# Mutating a minibinder against a Rodentibacter Sel1 repeat protein

The starting design was a helical minibinder of 74 residues, set against a mostly helical surface of a Sel1 repeat family protein from Rodentibacter.

Target sequence: MFGLFNKLFGSEENETKRTQKKIHDIVTSIENERKSKSKSRWDFDDVYRRATEEQEPTYKFLLGQIYYYGDGDIKPDYEKSIYWYTEAALSGDLPAMVHLGCFYREGDCGVEIDIEKAKYWFREAKKGGYNLNKDILEFISN

Starting design: SLEEKVLERLKALSSEEKQLLAYNLDVVKKAREAEKKGKSSKASKNRVDVHKYKVKKLLGFEDEDIDEVIDILI

Structure prediction before any mutation:
């Protein structure tokens, strides 16, 4: 019995399923490698060097994240988190600008609410092409 | 298809980029679990959007819908 129609009809669904499985396997492999290596996700000395000596905005942002969430023996330190997010934002990192906007609007991480700083950083992110959500756009319109 | 583009770009990531991807994606996954439990706030959702943006940028997408890309990865 030759089922060309069934073969063609099923092949698109099967190919999509195979592609999704490959994606899932790769993501899982990446996650498992991280967990199996150490409790710390990052080589802190390397990240710090890239942020400070090479002035890489992505690694400045990563220091901000490390100090916000902690990593291995590095405990959360919100003052340092805000410092490094600010350094990243000054280097043009749009996501860092959005984080700062949220921190100052909401008083997160122990900062005092500062509406004008919040609007400033959200507006800088918008100028840089960051697609702000409706809530934030309404906030900065006044 | 968007799935095939995601697969191709995942394969092209360097070891360093894979670590950045996993970090940002873990934040997004934890946020989705908190949302299912009713523990999400507007403030936390805004912060999570930043991590979704980082994932999209790491994969080199420009105009693609962030949430569609995330849904494929998770």
């Amino acid at each position: 019995m030759f089922g060309l129609f069934n073969k063609l009809f099923g092949s698109e669904e099967n190919e999509t399923k195979r592609t999704q499985k490959k994606i899932h396997d790769i993501v899982t492999s990446i996650e498992n490698e991280r967990k199996s290596k150490s409790k710390s996700r990052w080589d802190f000395d390397d990240v710090y060097r890239r942020a400070t000596e090479e002035q890489e905005p992505t690694y400045k942002f990563l220091l901000g994240q490390i100090y916000y969430y902690g990593d291995g023996d590095i405990k959360p330190d919100y003052e340092k988190s805000i410092y490094w997010y600010t350094e990243a934002a000054l280097s043009g990192d749009l996501p860092a600008m959005v984080h700062l906007g949220c921190f100052y609007r909401e008083g997160d991480c122990g900062v005092e609410i500062d509406i004008e700083k919040a609007k400033y950083w959200f507006r800088e992110a918008k100028k840089g092409g960051y697609n702000l959500n409706k809530d934030i756009l309404e906030f900065i319109s006044n | 298809s968007l799935e095939e583009k995601v697969l191709e770009r995942l394969k092209a990531l360097s070891s360093e980029e894979k670590q950045l991807l996993a970090y940002n994606l873990d934040v997004v996954k934890k946020a989705r679990e908190a949302e299912k439990k009713g523990k999400s706030s507007k403030a936390s959702k805004n912060r999570v959007d930043v991590h979704k943006y980082k994932v999209k940028k790491l994969l080199g997408f420009e105009d693609e819908d962030i949430d569609e890309v995330i849904d494929i990865l998770i």

Binder helix 1 lay along target T19, K22, I23 and I26. Helix 2 covered target W42, Y59 and L62, while helix 3 rested on target F61, P95 and H99 and formed salt bridges with nearby acidic residues. Helix 4 touched target I23.

All structures and outcomes here are a structural model's predictions, plausible but never measured.

## 1. K42R

Binder K42, in a loop, formed a salt bridge with target D135. Relative to the starting design, predicted binding improved with K42R, which became the baseline, the design on which further mutants were built. The arginine lay against target R105 and D135 and paired with E106, a new salt bridge that may have outweighed repulsion from R105.

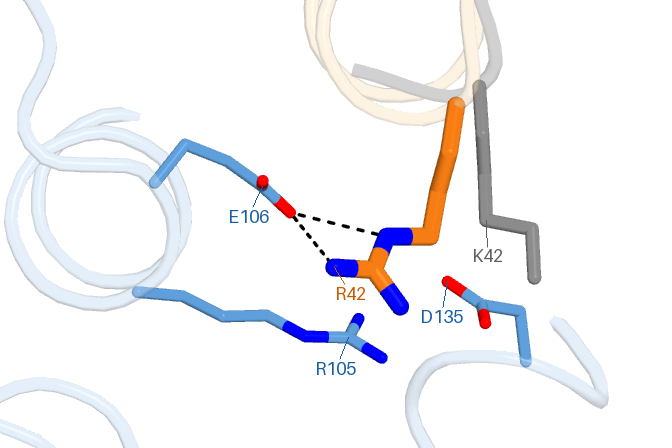
K42R beside target R105, E106 and D135, with the old side chain in gray, the new one in orange and target residues in blue. Only one of the repeated predictions is pictured each time, with dashes for its possible hydrogen bonds; some don't hold up in repeat predictions, and the text doesn't count them.

## 2. R47E

Binder R47 hydrogen-bonded to target Y68, lay against H99 and paired with D108. Against the baseline, R47E lost heavily on predicted affinity. The binder could not be placed reliably, plausibly because a carboxylate would repel the aspartate that arginine had attracted.

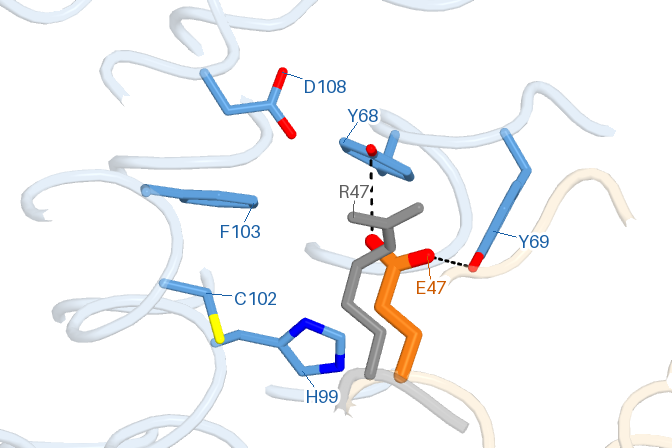
R47E with target Y68, H99 and D108.

## 3. N46Q

Binder N46 hydrogen-bonded to target N133 and D135 and touched I136. The outcome of N46Q was a predicted loss of binding. Glutamine reached target C102 and R105 but gave up the bond to N133, and some helix 2 contacts disappeared. The longer side chain may have nudged the binder out of position.

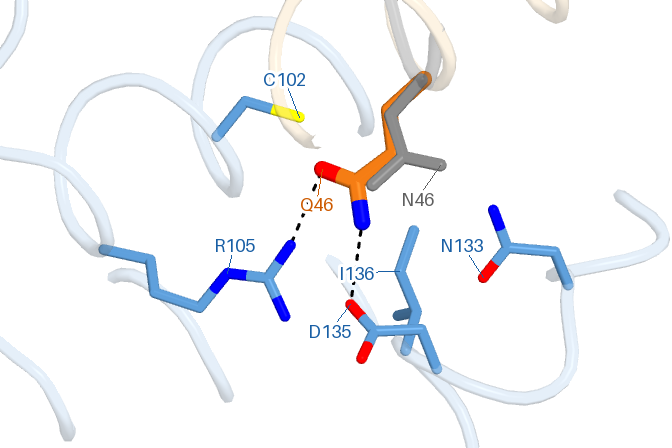
N46Q among target C102, R105, N133, D135 and I136.

## 4. K11W, R47M and Y53M

Binder K11 touched target I26, R47 paired with target D108, and Y53 rested on target P95 and Y130. With K11W, R47M and Y53M together, modelled binding deteriorated sharply. No dependable arrangement of the complex emerged. Losing the R47 salt bridge is a reasonable suspect, though none of these mutations was tested alone.

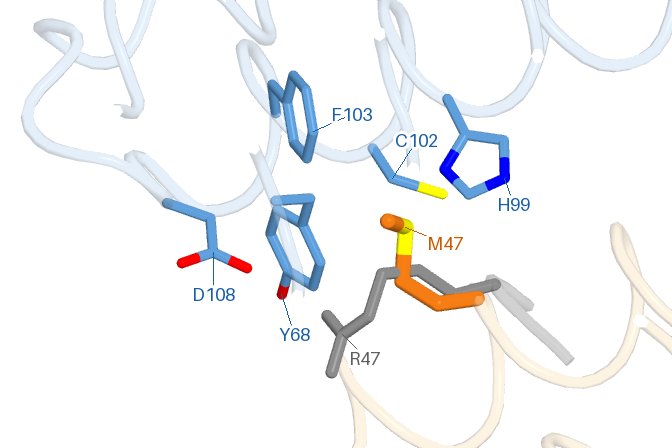
R47M with target Y68, H99 and D108.

## 5. N46R

N46R replaced the binder asparagine that bonded to target N133 and D135. This mutant lost by a wide margin on computed affinity, and its position on the target was uncertain. As with glutamine, length may have been the problem, perhaps compounded by a positive charge near target R105.

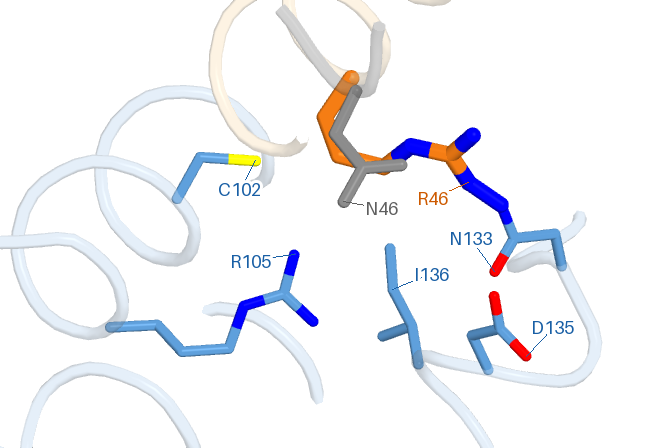
N46R with target R105, N133 and D135.

## 6. L20I, N24L and Y53F

Binder L20 sat on target W42 and L62, N24 grazed target F61 and Q65, and Y53 met target P95 and Y130. The outcome of L20I, N24L and Y53F was a loss of predicted binding. I20 added target Y59 and F53 added target L94, while L24 found no stable partner. Binder Y23 lost target L62 and I66, hinting at a shift in helix 2 that cannot be assigned to one mutation.

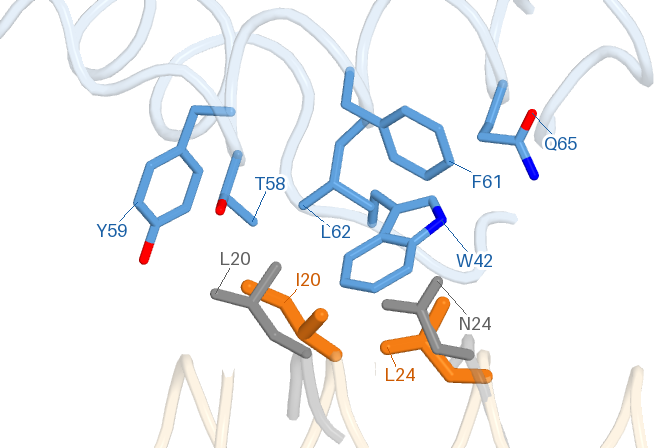
L20I and N24L with target W42, Y59, F61, L62 and Q65.

## 7. L10V

Binder L10 nestled against target I23 and V27. Relative to the baseline, expected binding deteriorated with L10V. Valine touched target I26 instead, and was probably too short to fill the same hydrophobic space.

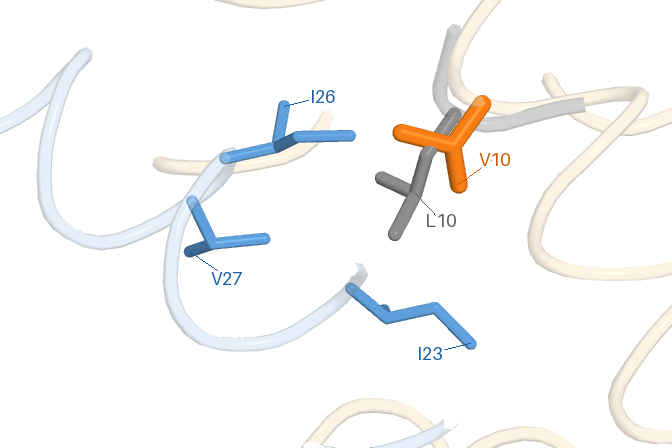
L10V with target I23, I26 and V27.

## 8. E16M, Y23H and N46A

Binder E16 paired with target R50 and bonded to Y59, Y23 spread over a patch including target W42, L62 and Q65, and N46 bonded to target N133 and D135. Against the baseline, the mutant carrying E16M, Y23H and N46A won on predicted affinity, and all three were carried forward.

M16 lay along target R50 and Y59, H23 kept target W42 and hydrogen-bonded to Q65, and A46 only brushed the surface. Binder R42 also switched its salt bridge from target E106 to D135. Nonpolar packing and a more compact fit may have compensated for the lost polar bonds, but the individual contributions are unknown.

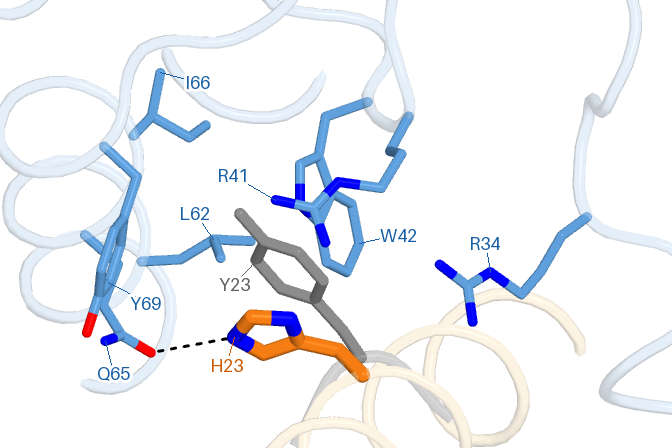
Y23H with target W42, L62 and Q65.

## 9. R42K

Binder R42 now paired with target D135. The outcome of reverting it with R42K was no real change in predicted binding, and arginine stayed. Lysine made no lasting contact, so arginine's earlier advantage may have depended on the bridge to target E106, which was already gone.

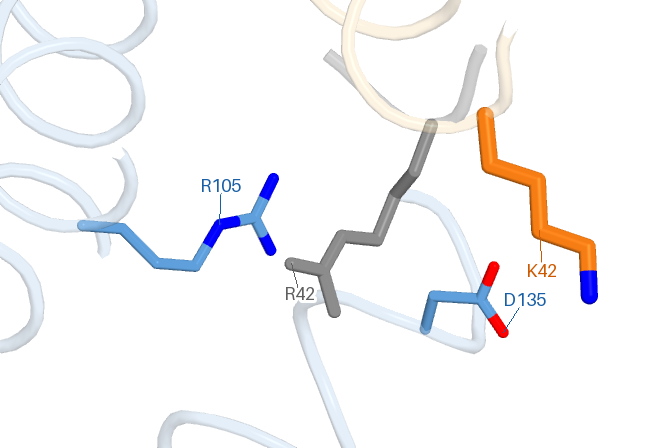
R42K with target R105 and D135.

## 10. N24H

Binder N24 had no consistent partner on the target. With N24H, modelled binding improved, making this the new baseline. Histidine only grazed target F61, but binder H51 and K54 gained hydrogen bonds to target Q65 and T58, respectively. The benefit may have come indirectly, through better seating of helix 3.

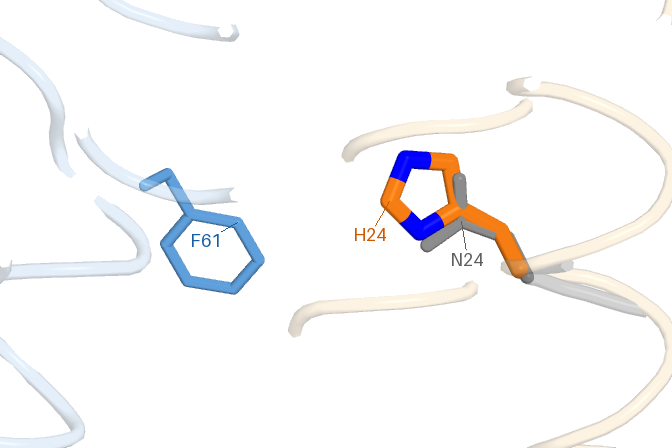
N24H beside target F61.

## 11. K18E

Binder K18 leaned on target I30. K18E tied with the baseline on predicted affinity and was not kept. Glutamate preserved the contact, suggesting that the carbon stem mattered more here than the charge.

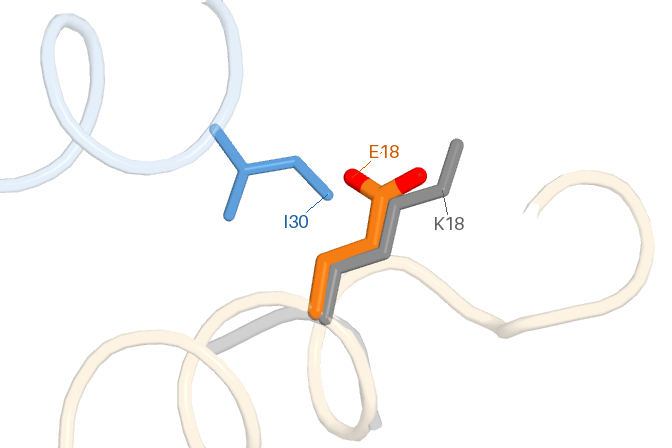
K18E beside target I30.

## 12. L73I

Binder L73, on helix 4, skimmed target I23 and V27. L73I brought no real change in computed binding, and leucine stayed. Isoleucine made equally faint contact, as might be expected at the rim of the interface.

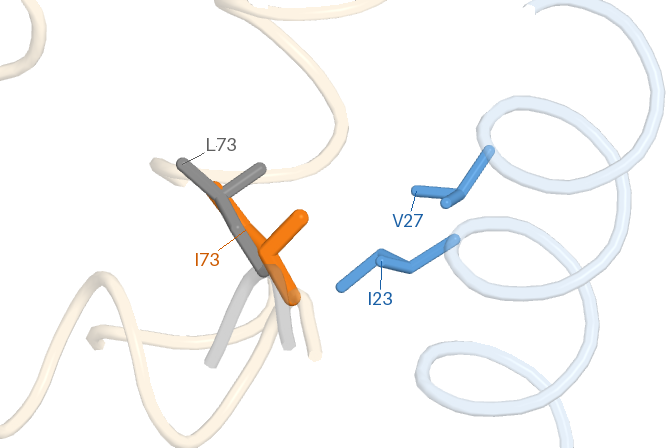
L73I with target I23 and V27.

## 13. E4F

Binder E4 sat near another negative charge, target E15. Relative to the baseline, predicted binding was essentially unchanged by E4F, which was set aside. Phenylalanine removed the charge and lay against target E15 and T19; the contacts do not explain why this failed to help.

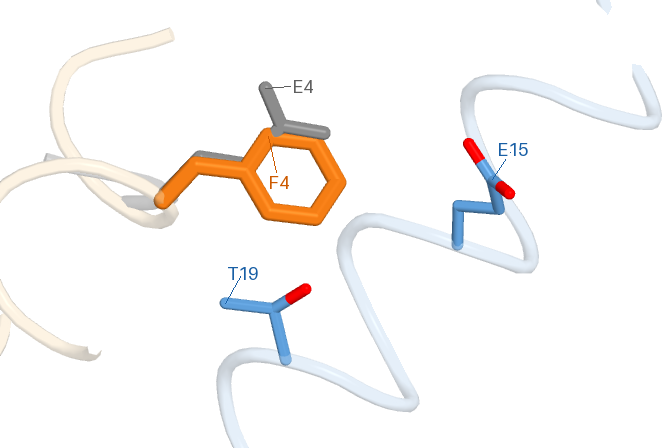
E4F with target E15 and T19.

## 14. K18Q

K18Q put a neutral amide in place of the binder lysine touching target I30. The mutant tied on expected affinity, so the baseline stood. Glutamine also kept that contact, again implying little preference for charge.

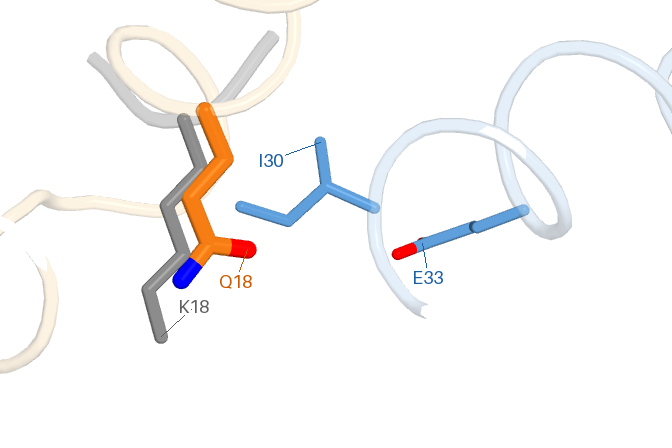
K18Q with target I30 and E33.

## 15. L20Y

Binder L20 was tucked against target W42 and Y59. The outcome of L20Y was a large predicted loss of binding. Tyrosine touched target W42 and L62, but binder M16 lost target R50, H51 lost target F61, and R47 lost its bond to target Y68. The bulky ring probably disturbed the fit of both helices 2 and 3.

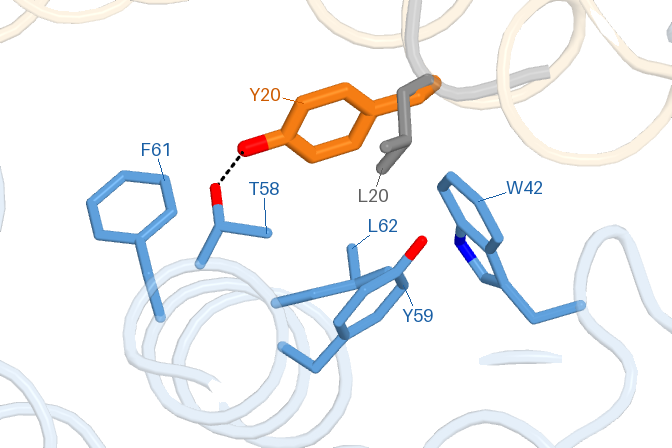
L20Y among target W42, Y59, F61 and L62.

## 16. V6I

Binder V6 rested on target I23. With V6I, modelled binding stayed about level, and valine was retained. The extra carbon reached no new partner, which likely explains the tie.

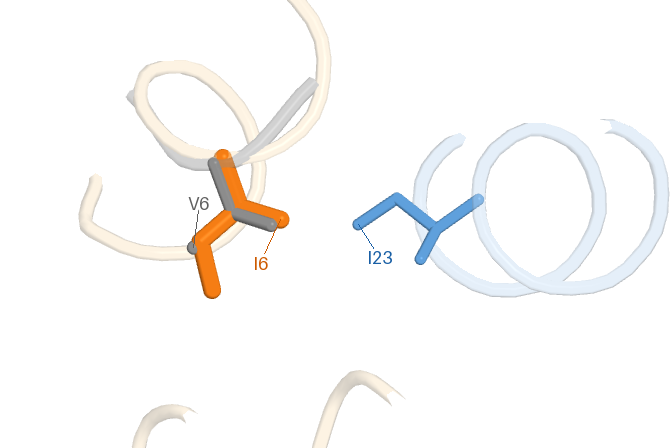
V6I beside target I23.

## 17. V50A

Binder V50 pressed against target P95, V98 and Y130. Against the baseline, V50A won on predicted affinity and was adopted. Alanine kept target P95 and V98, and its backbone hydrogen-bonded to Y130. Binder L20 and H24 also settled onto target L62 and F61, respectively, suggesting that the smaller residue allowed a closer approach.

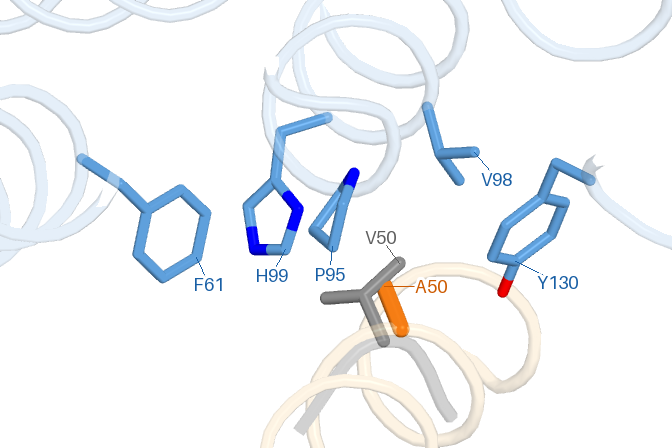
V50A with target P95, V98 and Y130.

## 18. L10F, Q19R and H23W

Binder L10 touched target I23 and I26, while Q19 and H23 flanked target W42, the histidine also bonding to target Q65. The outcome of L10F, Q19R and H23W was no real change in predicted binding, and none was kept. F10 reached target I26, V27 and I30, R19 bonded to the backbone of target R41, and W23 covered target R41, W42 and Q65 without the hydrogen bond. Gains and losses may have cancelled.

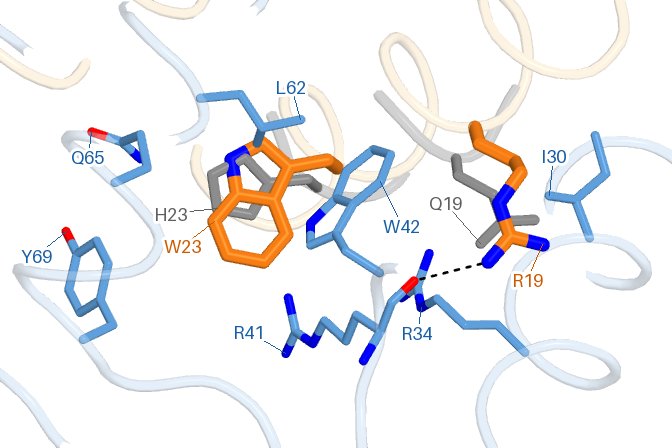
H23W and Q19R with target R41, W42 and Q65.

## 19. R42K

Binder R42 by now lay against target Y69. Computed binding remained about the same with R42K, so the baseline was retained. Lysine again found no regular partner, implying that this loop contact contributed little.

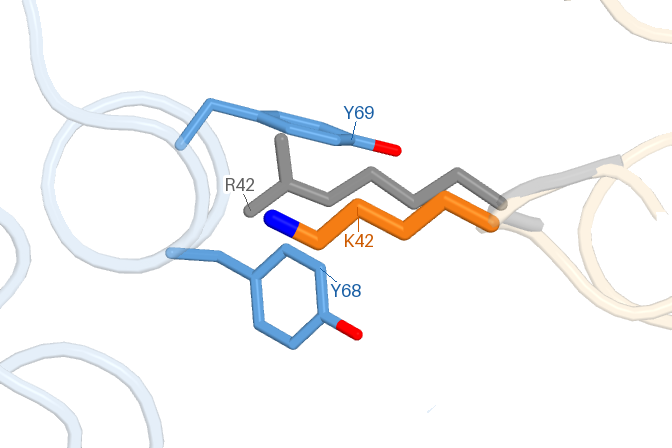
R42K with target Y68 and Y69.

## The best design and what the target wants

Mutant 17 was the best overall, carrying E16M, Y23H, N24H, K42R, N46A and V50A. Its predicted binding was far better than the starting design's, and its interface was modelled with confidence.

Final sequence: SLEEKVLERLKALSSMEKQLLAHHLDVVKKAREAEKKGKSSRASKARVDAHKYKVKKLLGFEDEDIDEVIDILI

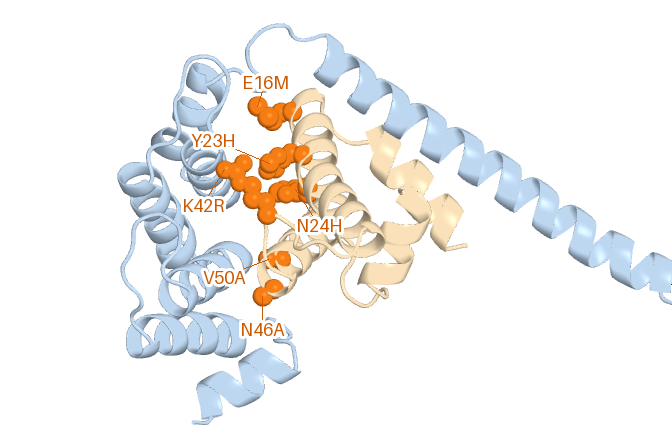
The final complex, with the target in pale blue, the binder in pale orange and side chains that differ from the start as orange spheres.

On binder helix 1, the predictions favor a hydrophobic face of V6, L7 and L10 around target I23, with leucine preferred to valine at 10. On helix 2, they favor leucine at 20 against target W42, Y59 and L62, and histidine at 24 beside target F61. Binder M16 and H23 fit around target W42, though they were only tested together with A46.

On helix 3, they favor arginine at 47, paired with target D108, and short side chains at 46 and 50. Binder H51, Y53 and K54 complete this face, reaching target Q65, Y130 and D93, respectively, although their separate contributions were not tested.

The changes to avoid are an acidic residue at binder position 47, long side chains at 46 and a bulky ring at 20. The substitutions tried at 4, 6, 18 and 73 made little predicted difference, and arginine's edge over lysine at 42 faded as the design changed.